Client: The target is a bacterial type II secretion system F family protein, possibly just one domain: MPTYEYHAIRAEGDDEKSFIGGVVVAQSRKDAKEKLRGRGLKATMLRQAKGMVGLLRWFEADIR

The starting nanobody is: QVQLQESGGGTVQPGGSLKLSCSAAPEITSFSFIMGWFRQAPGQEREFVAGIRPRGGRTYYADSVKGRFTISRDNAMNAVYLQMNSVKAEDTAVYYCAAIVRPSDDDMPILVIYWGQGTQVTVSS

Predicted starting complex, target first:
């Protein structure tokens, strides 16, 4: 499943104080936006990022 | 805000050693933050190098650095280190410290990453 690097703002207003970034696993760019929105994040940048796959496989396997 | 500051970058000869340090704000060590090192060479995507868990100290390495690099952390000092041994020309990159957070335990597909500003490592022949 593709991995996207994102920059986002919290969907609480138009203030700039809640900038955040990271990675999201999604089947498409549209799916990535929907997942981020479900967490209250409005994506300002999305880019497929293959260099992060090893890290996310680690998280998916067993990190609690 | 999460604050990360890398240091220890510089020029090193092939086969040499270098130790990078990352100072983290105190609130990082009290959370379930995974700490990691990433690197970006000119014209390439940023890639994962090494990671270390907050508890148990379990480590993970990219295949390209296994056996040569060692990640460690000192929770009392709020610091993470990358010991780089047997360095090669392909290790030339900007190295970034990162704090990696899962916002919720039940949402595996989303991670939040806080990045340091980066420190340059140059392996010169």

Consultant: Every structure and binding outcome we discuss is computed, not measured.

Client: Numbering each chain sequentially, would you expect weaker binding with V101Y, R102Q, D107S and V112K in the binder's CDR3?

Consultant: Yes, weaker binding is predicted. Originally, binder Arg102 touches target Ile63, Asp107 forms a salt bridge with target Arg39, and Val112 meets target Ile20. Serine cannot keep that charge pairing, but with no reliable pose, the cause stays uncertain. The start remains the baseline.

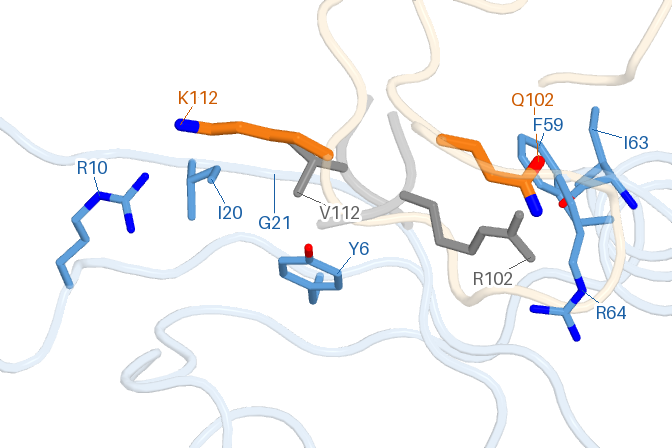
R102Q and V112K overlaid on the earlier pose near target Ile63 and Ile20, with old side chains gray, new ones orange and target residues blue. Here and below, any dashes link polar atoms that lie close in one sampled model; the discussion ignores those that don't recur across predictions.

Client: For Y60A in CDR2, which way does binding move?

Consultant: Neither way, by prediction, so the baseline stands. Binder Tyr60 rests against target Trp58, while alanine makes no lasting contact. That aromatic contact seems dispensable here.

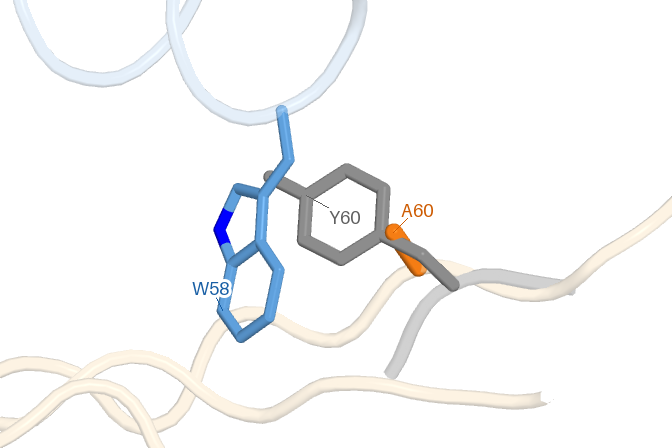
Y60A beside target Trp58.

Client: Do Y60R and L111I improve recognition?

Consultant: No, predicted recognition worsens, and no dependable pose emerges. In the baseline, binder Leu111 in CDR3 hydrogen-bonds through its backbone to target Tyr6 and Val23, and packs against Val23 and Phe59. Isoleucine's earlier branching might fit poorly, though arginine near target Trp58 could also be responsible.

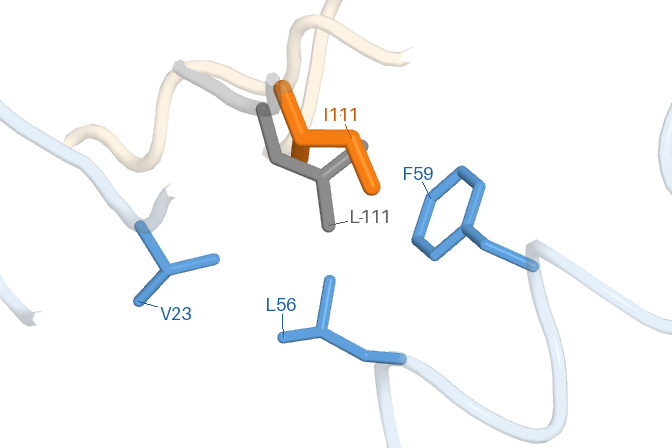
L111I overlaid on the earlier pose near target Val23, Leu56 and Phe59.

Client: Would you expect I34Y, in CDR1, to bind less well?

Consultant: No, I would expect better binding. Like isoleucine, binder Tyr34 contacts target Trp58 and Phe59, but it also reaches and hydrogen-bonds to target Asp62. A ring with a hydroxyl tip appears to suit this aromatic patch with its acidic edge. This becomes the baseline.

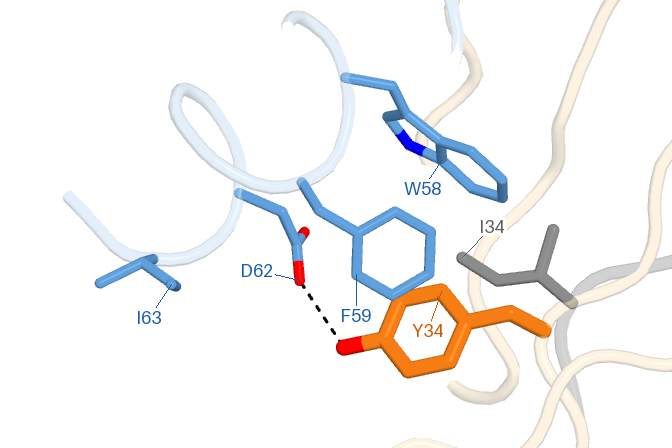
I34Y with target Trp58, Phe59 and Asp62.

Client: What direction does binding take with R58Y and Y60M in CDR2?

Consultant: Downward in the prediction, so neither is kept. Binder Arg58 has a salt bridge to target Asp62, whereas tyrosine finds no stable partner. Binder Met60 keeps target Trp58 but loses Arg57. Either loss could matter.

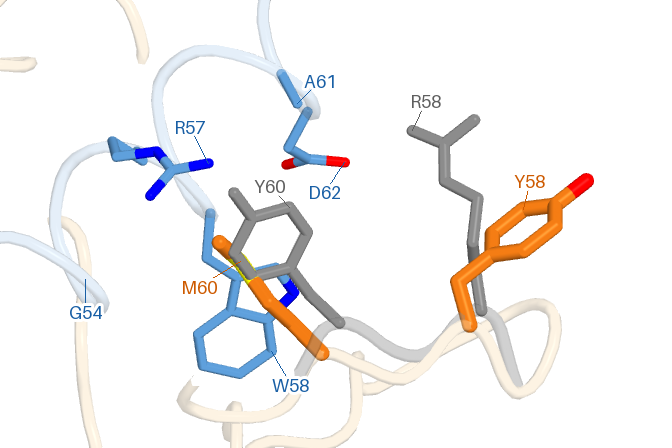
R58Y and Y60M near target Arg57, Trp58 and Asp62.

Client: In the next trial, do D105P, D107S, P109I and V112P help recognition?

Consultant: No, it is predicted to worsen, and the baseline holds. Binder Ile109 preserves the backbone bond to target Val25, but Pro112 only grazes target Ile20, and neighboring Leu111 loses its bond to target Tyr6. Proline may distort this strand-like stretch, though the trial doesn't isolate it.

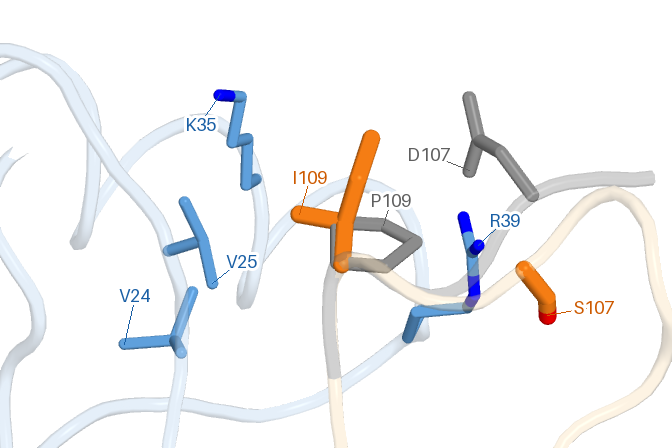
P109I and D107S near target Val25, Lys35 and Arg39.

Client: Would you expect weaker binding from Y34I, R53K, M108A and V112H?

Consultant: Yes, weaker binding is predicted, so we keep the baseline. Binder Ile34 retains target Phe59 but loses Trp58 and Asp62. Lys53 in CDR2 touches target Asp62 without arginine's salt bridge, and Ala108 gives up methionine's contacts with target Phe59 and Ile63. Together these losses plausibly explain the decline.

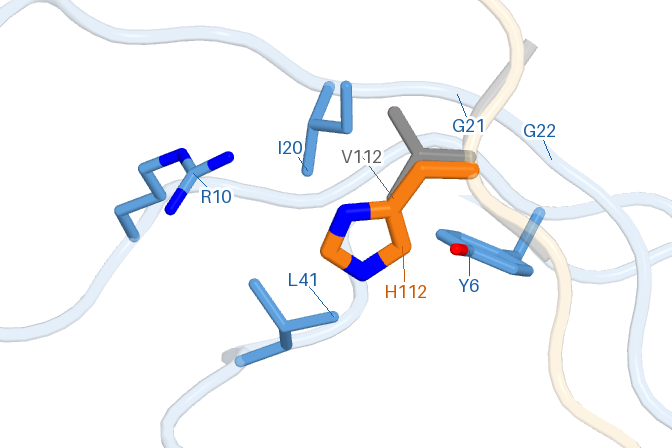
V112H near target Tyr6, Arg10 and Ile20.

Client: Which way does binding go with Y34R and V101N?

Consultant: Sharply downward, by prediction, with no trustworthy pose; both are dropped. Binder Val101 has no persistent target contact, so losing Tyr34's ring against target Trp58 and Phe59 is a natural suspect. Asparagine could also disturb CDR3's shape.

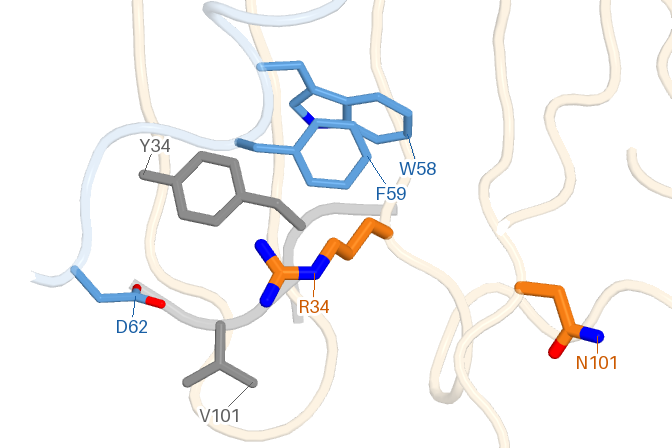
Y34R and V101N near target Trp58, Phe59 and Asp62.

Client: Does P109I alone improve recognition?

Consultant: No, predicted recognition is essentially unaffected, and the baseline stays. Both residues touch target Lys35 and bond to target Val25 backbone to backbone, an interaction that needs no particular side chain.

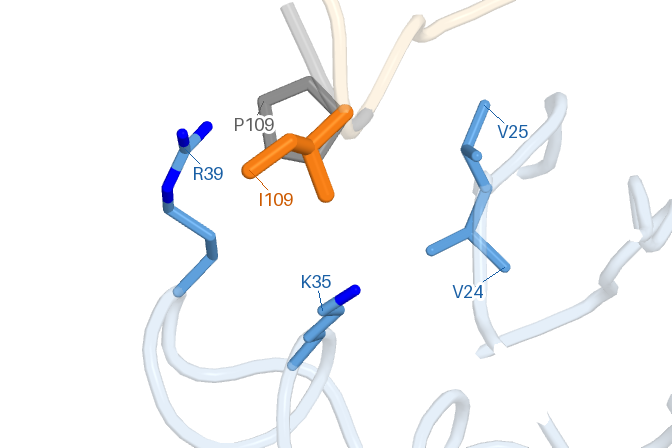
P109I near target Val25 and Lys35.

Client: Would you expect M35L, S104G, P109I and V112Q to weaken binding?

Consultant: No, better binding is expected, and all four enter the baseline. Binder Ile109 now packs against target Val25 instead of Lys35, keeping its backbone bond. Gly104 brushes target Arg39, Leu35 in CDR1 still only skims target Trp58, and Gln112 still meets target Ile20. These small shifts don't clearly explain the gain.

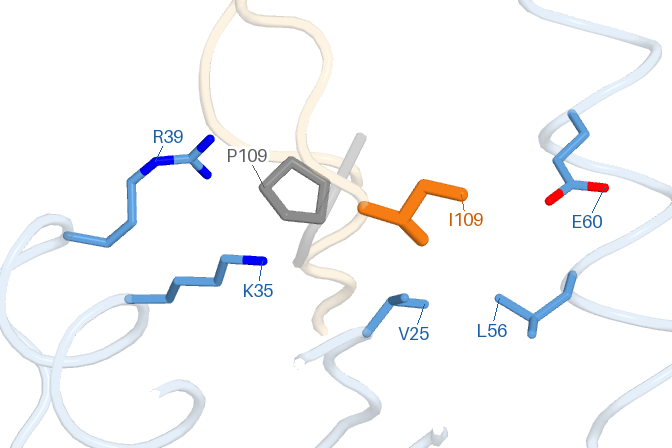
P109I near target Val25, Lys35 and Glu60.

Client: What is the direction for R53S, Y60W, I110P and Q112V?

Consultant: Steeply downward in the prediction, without a credible pose, so the baseline stands. Serine cannot reproduce binder Arg53's salt bridge to target Asp62. Proline replaces Ile110, which lies against target Val24, Lys35 and Arg39, and may strain the backbone pairing on either side. Neither explanation is tested separately.

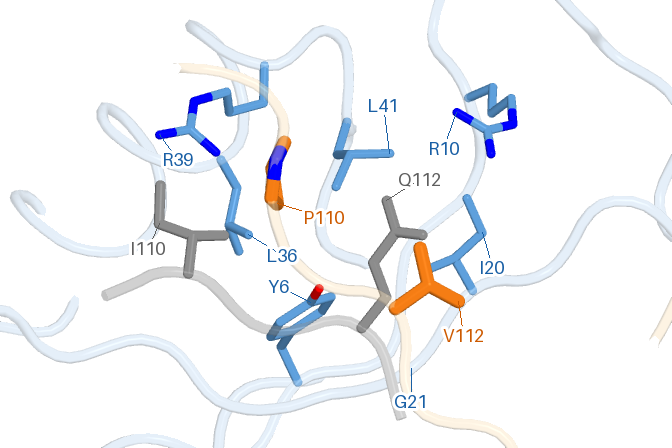
I110P and Q112V overlaid on the earlier pose near target Ile20, Leu36 and Arg39.

Client: Do P103L and M108D, both in CDR3, improve recognition?

Consultant: Yes, predicted recognition improves, giving a new baseline. Binder Met108 has no lasting contact by this stage, whereas Asp108 forms a salt bridge with target Lys35. Leu103 keeps proline's backbone bond to target Arg39, and Ile109 gains target Phe59. Charge pairing is a plausible reason, but the two changes share the credit.

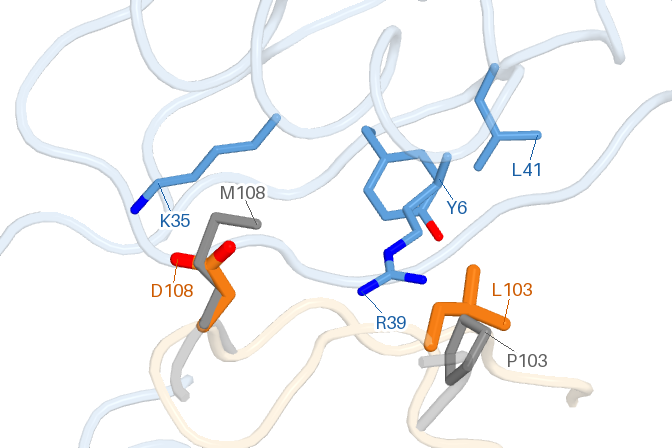
M108D and P103L near target Lys35 and Arg39.

Client: Would you expect poorer binding with Y34R, R102P, I109P and Q112V?

Consultant: Yes, poorer binding is predicted, and none is retained. Binder Arg34 keeps the aromatic contacts and forms a salt bridge with target Asp62. However, Pro102 loses target Ile63, while Pro109 loses the backbone bond to target Val25 and the packing against Phe59 and Glu60. Proline makes that bond in earlier designs, so its fit probably depends on the surrounding loop.

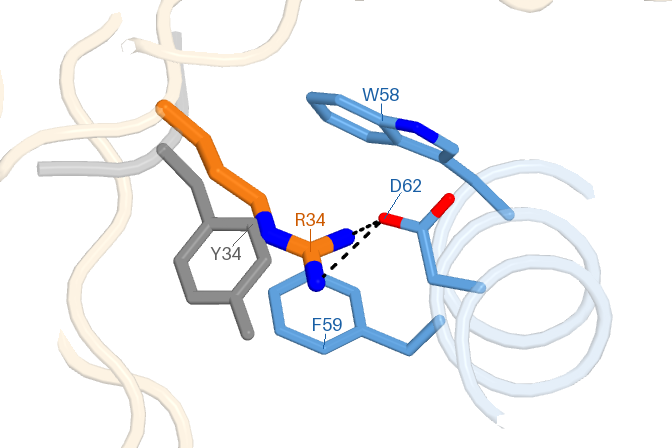
Y34R with target Trp58, Phe59 and Asp62.

Client: Which way does R58S move binding?

Consultant: No real shift is predicted, so the baseline is unchanged. Binder Arg58 no longer holds a consistent target contact, and serine makes none either, so there is apparently little to lose.

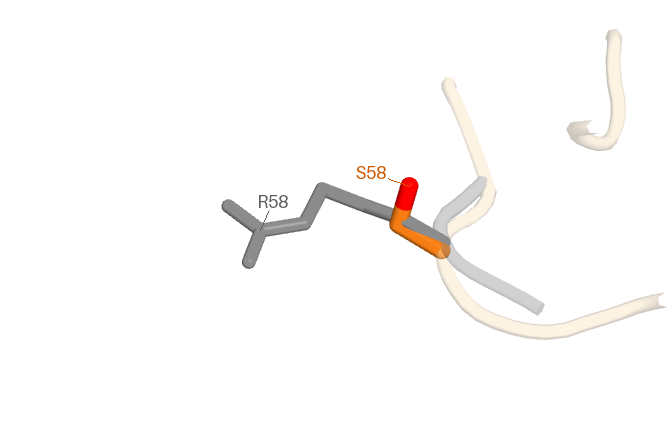
R58S, with no target residue close enough to draw.

Client: Do R53T and G104P give better recognition?

Consultant: No, predicted recognition worsens, and both are set aside. Short, neutral Thr53 loses the binder's salt bridge from that position to target Asp62. Binder Pro104 gains a backbone bond to target Arg39, and new salt bridges appear with target Arg39 and Arg57. These may not offset losing arginine, or proline may stiffen the loop unfavorably.

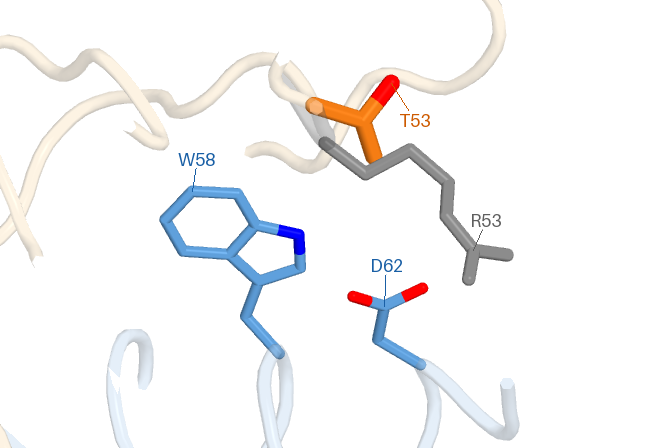
R53T near target Trp58 and Asp62.

Client: Would you expect P54W and D106S to bind less well?

Consultant: Yes, weaker binding is expected, so neither is kept. Binder position 54 in CDR2 has no sustained target contact before or after, and Ser106 loses only a glancing touch on target Ile63. The contacts don't explain this result.

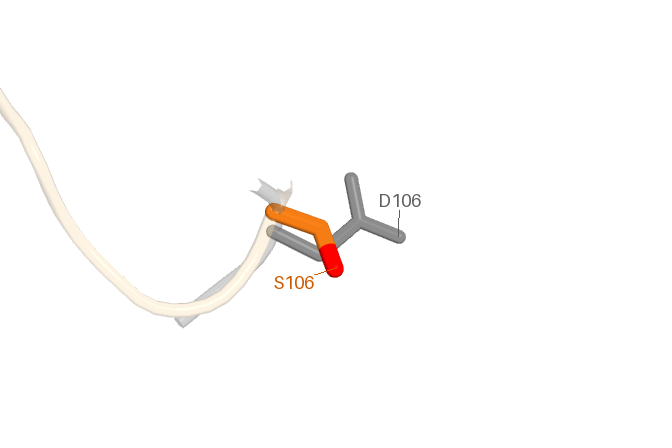
D106S, with no target residue close enough to draw.

Client: Where does binding go with G51L, Y60F, I110Y and Q112H?

Consultant: Far downward, by prediction, with no reliable pose; the baseline stays. Binder Gly51 in CDR2 sits at the edge of target Trp58, and Ile110 against target Lys35. Larger side chains might crowd either site, but the four changes cannot be separated.

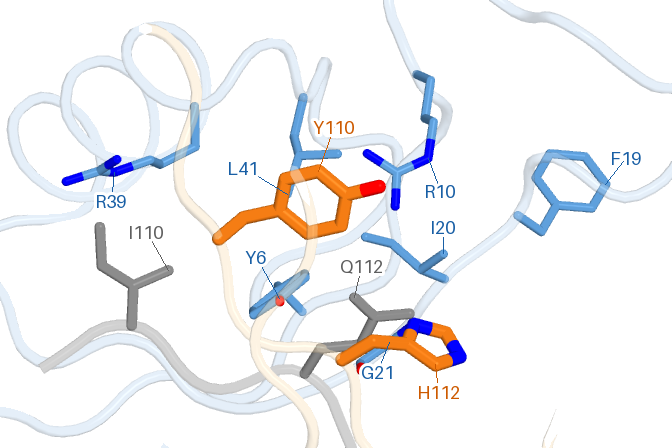
I110Y and Q112H overlaid on the earlier pose near target Ile20, Arg39 and Leu41.

Client: Which design is best overall?

Consultant: The one carrying I34Y, M35L, P103L, S104G, M108D, P109I and V112Q. It has a confidently modelled interface and is predicted to bind far better than the start: QVQLQESGGGTVQPGGSLKLSCSAAPEITSFSFYLGWFRQAPGQEREFVAGIRPRGGRTYYADSVKGRFTISRDNAMNAVYLQMNSVKAEDTAVYYCAAIVRLGDDDDIILQIYWGQGTQVTVSS

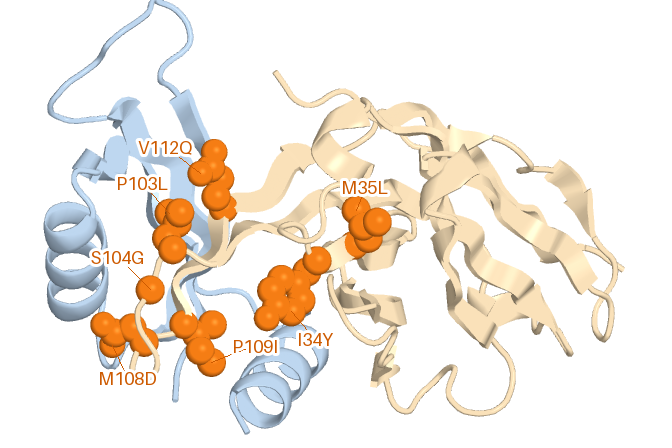
The final complex, with the target pale blue, the binder pale orange and side chains differing from the start as orange spheres.

Client: What does this target want from a binder?

Consultant: The predictions favor a CDR3 that pairs with the target's strand, with binder Ile109, Leu111 and Ile113 bonding through their backbones to target Val25, Val23 and Gly21. They also favor hydrophobic cover for the target's helical patch of Leu55, Trp58 and Phe59, supplied by binder Tyr34, Ile100, Ile109 and Leu111 and by framework Phe38 and Phe48.

At the edges, they favor polar partners: binder Tyr34's hydroxyl and Arg53's positive charge for target Asp62, and an acidic binder residue at 108 for target Lys35. Tyrosine at 34 has the clearest support, being the only gain from a single change. Binder positions 58 and 60 tolerate small side chains, at least in the backgrounds tried.

They suggest avoiding replacements for binder Tyr34, Arg53, Ile110 and Leu111, and new prolines in CDR3. Those warnings come from combined changes, so each is tentative.